Designing a minibinder against V-type ATP synthase subunit F

A phenylalanine, set just after a proline in a helix, is the most distinctive residue on this face of the target, V-type ATP synthase subunit F from Synergistales. Around it lie nonpolar strands, a glycine-rich loop and a helix bearing several charges. The binder is a three-helix protein of 74 residues. Every structure and every effect on binding described here comes from computational prediction, and none has been measured.

Target sequence: MSSNPGKLKMAAVGDYESILPFQAVGIDPFFMEQGEEEQLRNLLKQLLQERYAVVFMVDRLYETQQEFIRELNESYPVSILPVPGVQGSTGIGVESIRASVERAVGMDIFSVE

Starting binder: MESPEELVEEFIAILAFLIDATEEELERFIRNARRLYRIAEENDDVDDDDRRRALEYIRSYITLAEMLLRHLRQ

In the starting model, binder helix 1 lies across the target's Pro21, Phe22 and Pro84, while helix 3 follows the strands carrying Phe56 and Leu81. Each trial mutates the best design so far and is compared with it.

Trial 1. Alanine 54 to methionine, in helix 3, leaves predicted affinity about the same. The alanine only grazes the target's Ile97, and the methionine merely brushes Ser96 and Ser100. The longer side chain seems to find nothing to fill, and the starting design stays.

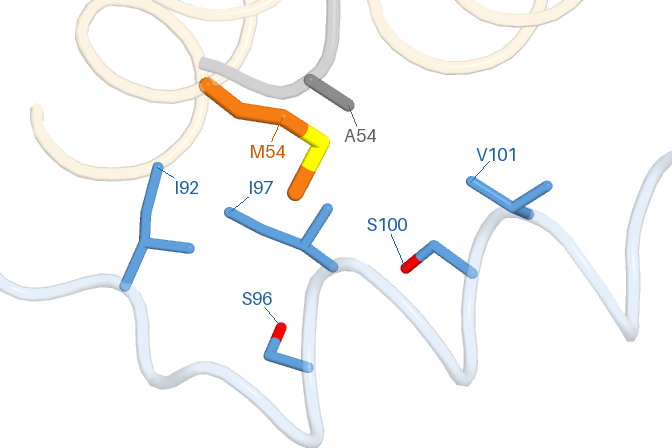
Alanine 54 to methionine near target Ser96, Ile97 and Ser100, with the old side chain gray, the new one orange and target residues blue. In every panel, a dashed line is a polar contact in that particular model; only those that persist from model to model count as bonds in the text.

Trial 2. With isoleucine 12 changed to proline in helix 1, predicted affinity is far lower. The isoleucine rests against the target's Pro21 and Phe22, whereas the mutant cannot be placed on the target with any confidence. Proline lacks the amide hydrogen a helix needs, so it probably distorts this binding helix. Isoleucine stays.

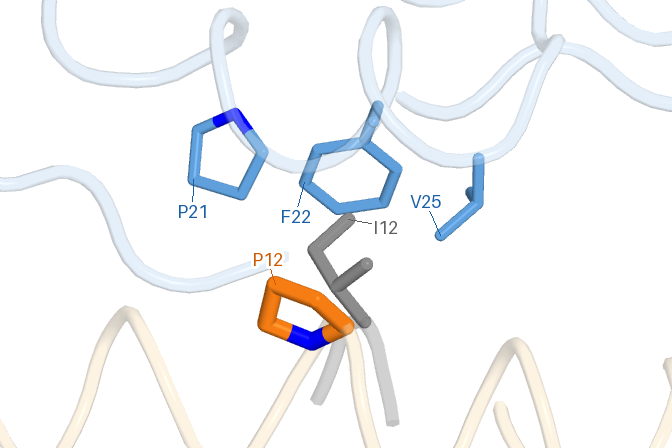
Isoleucine 12 to proline, with target Pro21, Phe22 and Val25.

Trial 3. Valine 8 to serine, also in helix 1, makes little difference to predicted affinity. Valine lies against Gly85 and Val86 in the target's loop; serine instead hydrogen-bonds to the backbone of Pro84. The polar contact may roughly repay the lost packing, and the mutation is not kept.

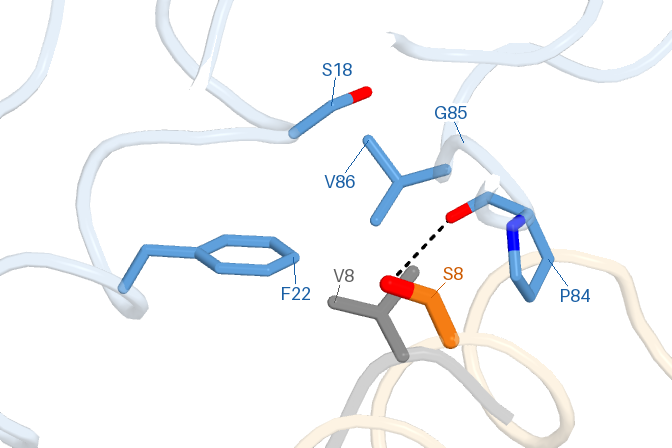
Valine 8 to serine beside target Pro84, Gly85 and Val86.

Trial 4. Glutamate 10 to histidine, in helix 1, gives higher predicted affinity. The glutamate forms a salt bridge with the target's Arg98 and touches Phe110. Histidine gives these up and lies against Arg98 and Glu102, where a largely neutral ring may suit the mixed charges better than an acid. Elsewhere, binder Leu36 reaches target Ala104 and binder Leu64 reaches target Met10. His10 is carried forward.

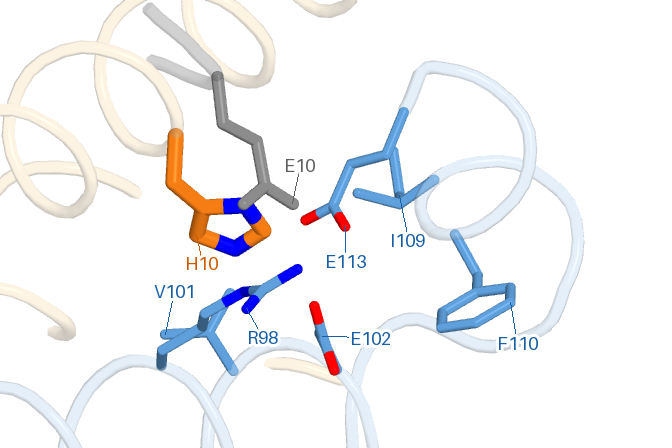
Glutamate 10 to histidine among target Arg98, Glu102 and Phe110.

Trial 5. Predicted affinity is far higher when leucine 36, in helix 2, becomes aspartate. The leucine touches the target's small Ala104, while the aspartate forms a salt bridge with neighbouring Arg103. This polar stretch of target helix plausibly suits a charge better than a greasy side chain. Binder His10 also picks up target Phe110, though some contacts elsewhere are lost. Asp36 joins the best design so far.

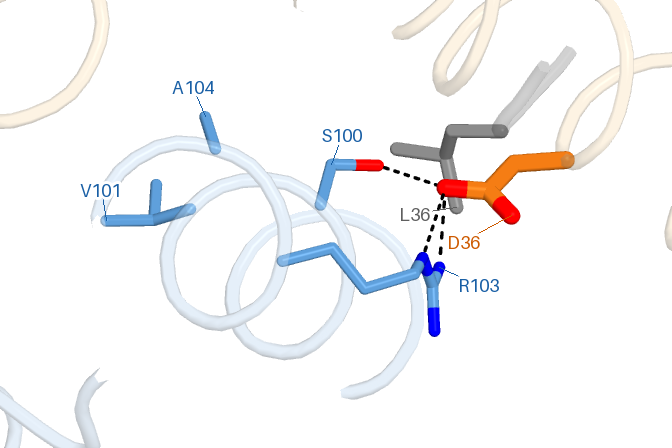
Leucine 36 to aspartate facing target Arg103 and Ala104.

Trial 6. Alanine 16 to histidine, in helix 1, lowers predicted affinity. The alanine hardly reaches the target's Val25; histidine does pack against it, but the binder's distant His71 loses its hold on target Gly6. A bulky polar ring may sit poorly on this nonpolar spot and nudge the binder. Alanine is retained.

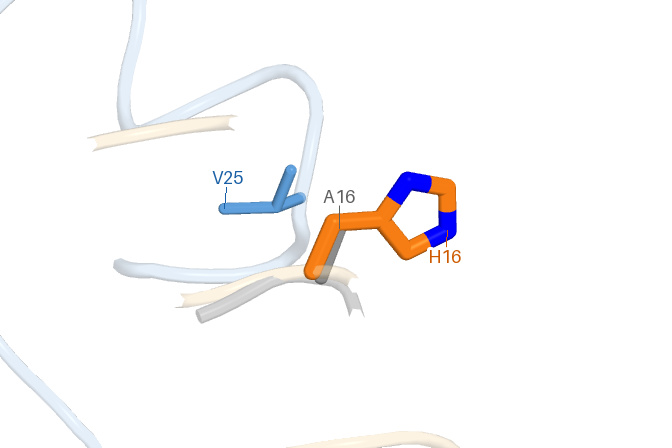
Alanine 16 to histidine next to target Val25.

Trial 7. Alanine 13 to tyrosine in helix 1, together with histidine 71 to arginine in helix 3, yields lower predicted affinity. Position 13 moves from the target's Phe110 to Ile109. Arginine keeps histidine's hydrogen bond to the backbone of target Gly6 and its contact with Leu8, but leaves Lys7. Binder Leu64 also comes away from target Met10 and Phe56, which could explain the drop. Neither mutation can be blamed alone, and both are discarded.

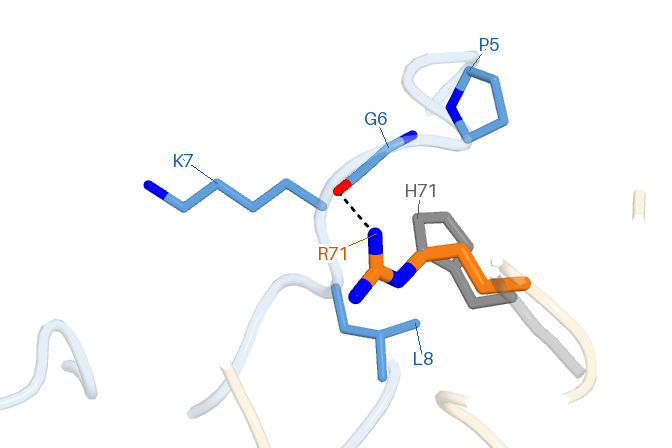
Histidine 71 to arginine beside target Gly6, Lys7 and Leu8.

Trial 8. For aspartate 50 to phenylalanine, early in helix 3, predicted affinity is lower. Aspartate touches the target's Ile92, and the ring touches both Ile92 and Gly93. The contacts do not explain the loss, although an acid is generally favourable near the start of a helix. Aspartate stays.

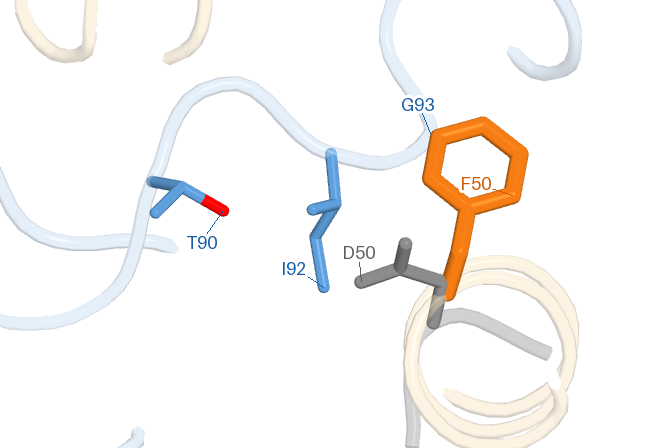
Aspartate 50 to phenylalanine against target Ile92 and Gly93.

Trial 9. Changing isoleucine 14 to leucine, in helix 1, lowers predicted affinity. Isoleucine here packs against the target's Val101, while leucine only skims Val105, and binder Leu64 loses target Met10. The two side chains are the same size, so branching and shape probably matter. The mutation is dropped.

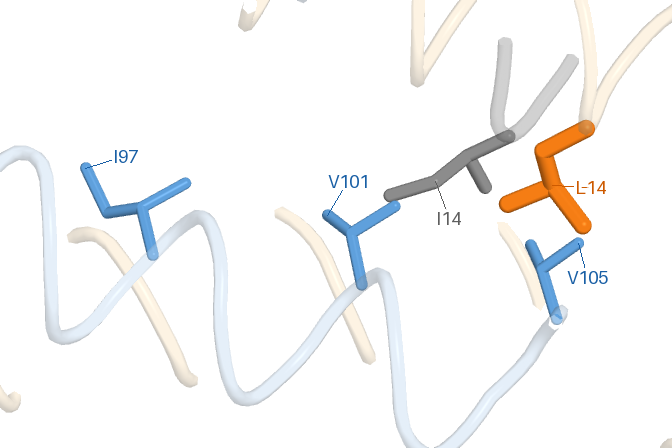
Isoleucine 14 to leucine near target Val101 and Val105.

Trial 10. Phenylalanine 29 to tryptophan, in helix 2, also comes out with lower predicted affinity. The contact moves from the target's Ala104 to Val105, while binder Phe11 loses target Val83 and binder His71 loses target Lys7. The larger ring may prop the binder away from other parts of the site. Phenylalanine remains.

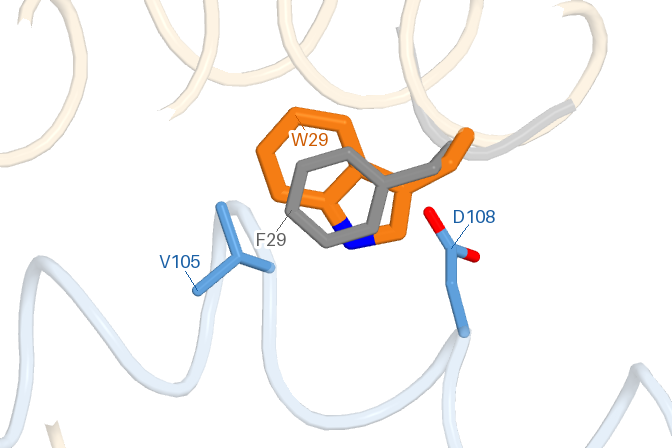
Phenylalanine 29 to tryptophan with target Val105 and Asp108, the old binder laid onto the new pose.

Trial 11. Glutamate 2 to aspartate in the N-terminal loop, combined with isoleucine 14 to lysine in helix 1, makes predicted affinity far lower. The pose shifts. Aspartate preserves the salt bridge to the target's Arg98, but no longer touches Val94 or sits near the like charge of Glu95. Lysine leaves target Val101 for Ile109. A charge at this nonpolar position is the likelier culprit, given trial 9, but the pair is not separated. Neither is kept.

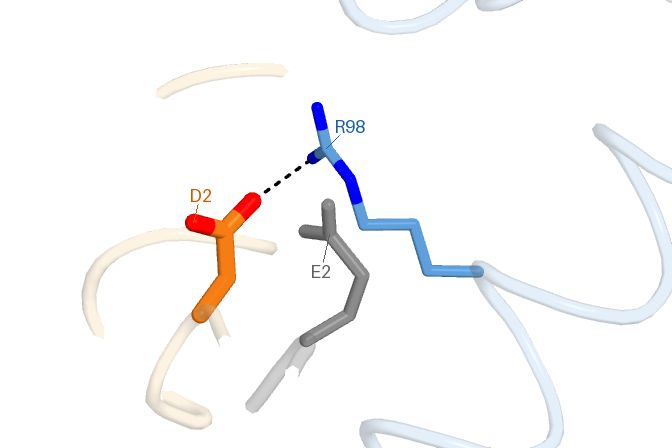
Glutamate 2 to aspartate with target Arg98, the old binder laid onto the new pose.

Trial 12. Predicted affinity is lower with phenylalanine 11, in helix 1, replaced by arginine. The ring packs against the target's Val83 and Pro84; arginine instead touches Pro21 and hydrogen-bonds to the Pro84 backbone. The binder shifts, and its Pro4, Leu7 and Val8 lose contacts along the target's loop. A hydrogen bond seems a poor substitute for the ring, which stays.

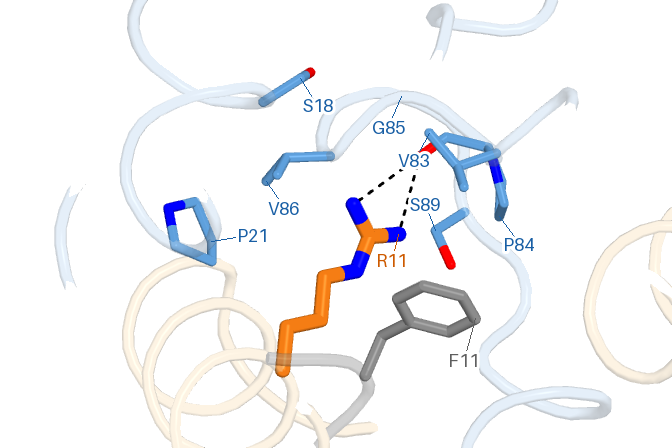
Phenylalanine 11 to arginine among target Pro21, Val83 and Pro84.

Trial 13. Tyrosine 61 to glutamate and histidine 71 to asparagine, both in helix 3, together give higher predicted affinity. Tyrosine scarcely meets the target's Ser100, whereas glutamate forms a salt bridge with Arg98, which binder Glu2 releases. Asparagine keeps the hydrogen bond to the target's Gly6 backbone and the contact with Leu8, but packs less widely. The pose shifts, bringing binder Phe11 onto target Phe22 and binder Phe17 onto target Ile109. The new charge pair is an appealing explanation, but credit belongs to the mutations jointly, and both are carried forward.

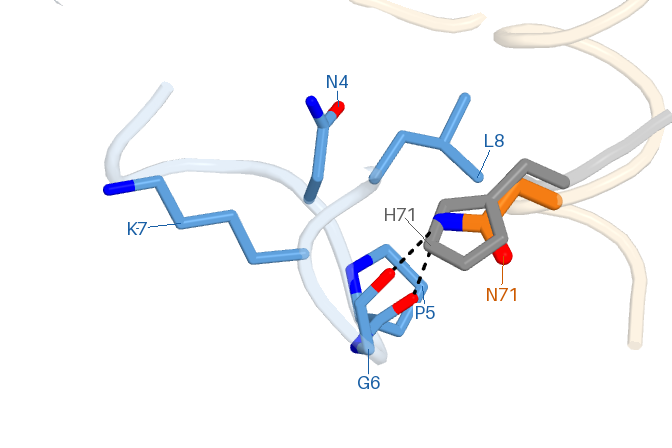
Histidine 71 to asparagine beside target Gly6, Lys7 and Leu8.

Trial 14. Leucine 64 to alanine, in helix 3, leaves predicted affinity far lower. Leucine sits on Met10 and Phe56 of the target's strands, and without it no reliable binding pose emerges. A methyl group presumably cannot cover this hydrophobic patch. Leucine is retained.

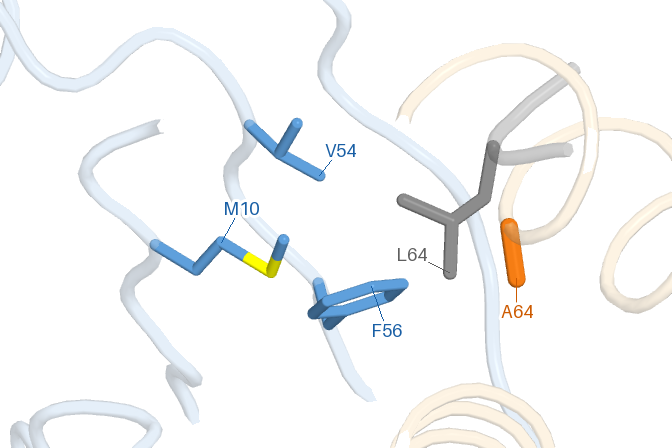
Leucine 64 to alanine with target Met10, Val54 and Phe56, the variant laid onto the earlier design's pose.

Trial 15. Predicted affinity is essentially unchanged by asparagine 71 to threonine, near the end of helix 3. Threonine touches the target's Gly6 but gives up the backbone hydrogen bond and the Leu8 contact. Meanwhile binder Arg35, Ile39 and Val46 meet the target's charged helix. Either these contacts compensate or the hydrogen bond matters little. Asparagine stays.

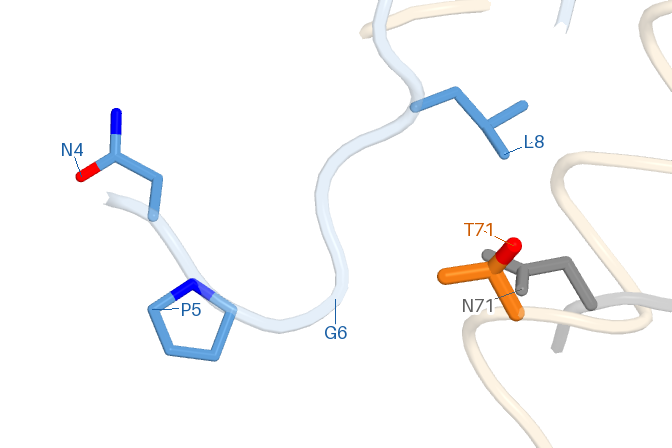
Asparagine 71 to threonine near target Gly6 and Leu8.

Trial 16. Isoleucine 12 to valine, in helix 1, results in higher predicted affinity. Both side chains pack against the target's Pro21, Phe22 and Val25, but now binder Val8 also reaches Pro21 and binder Ala16 settles onto Val25. Trimming one carbon may let the helix sit closer without the backbone disruption expected of proline. Val12 is kept.

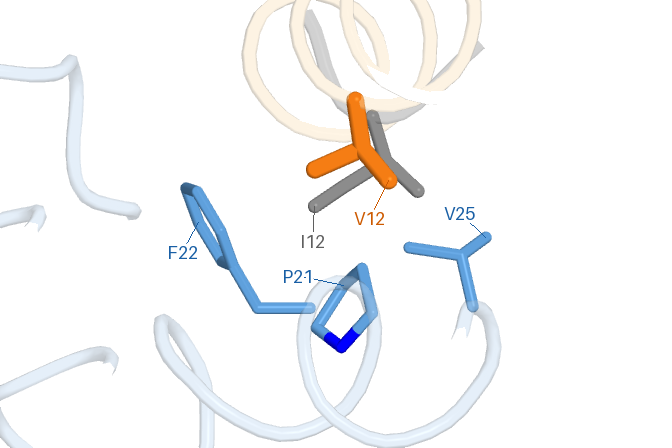
Isoleucine 12 to valine against target Pro21, Phe22 and Val25.

The best design overall carries His10, Val12, Asp36, Glu61 and Asn71. Its predicted affinity is far higher than that of the starting design, and its interface is modelled with confidence.

Final binder: MESPEELVEHFVAILAFLIDATEEELERFIRNARRDYRIAEENDDVDDDDRRRALEYIRSEITLAEMLLRNLRQ

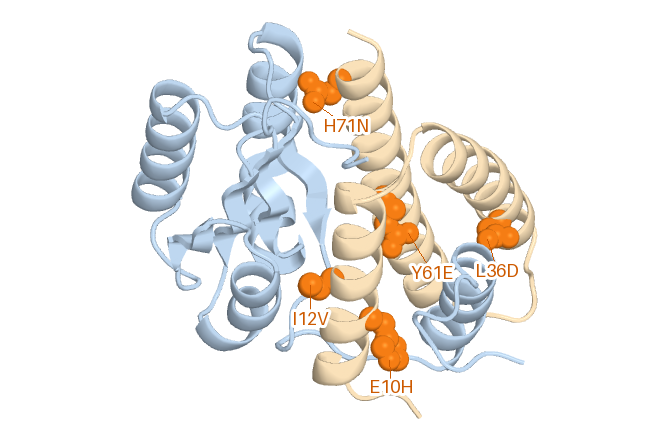
The final complex, with the target pale blue, the binder pale orange and side chains that differ from the start as orange spheres.

At the centre of this site, the predictions favor well-fitted nonpolar side chains. Binder Leu64 covers the target's Met10, Val54 and Phe56, binder Phe11 meets Phe22, Val83 and Pro84, and a compact valine at position 12 suits Pro21, Phe22 and Val25. Of the residues tried, isoleucine does best at binder position 14, alanine at 16 and phenylalanine at 29.

Along the target's charged helix, the predictions favor polar partners: histidine at binder position 10, which ends up hydrogen-bonded to Glu102, aspartate at 36 and, tested only alongside Asn71, glutamate at 61 facing Arg98. Asp36 brings the largest gain, yet in the final model it lies against target Ser100 without the Arg103 salt bridge, so its value may not rest on that pairing. Binder positions 8, 54 and 71 tolerate some change.

The predictions argue against proline within helix 1, a charge in place of binder Phe11 and probably Ile14, shortening Leu64, and bulkier rings at positions 16, 29 and 50. A new contact at the mutated residue is no guarantee of improvement, especially when the binder loses packing elsewhere.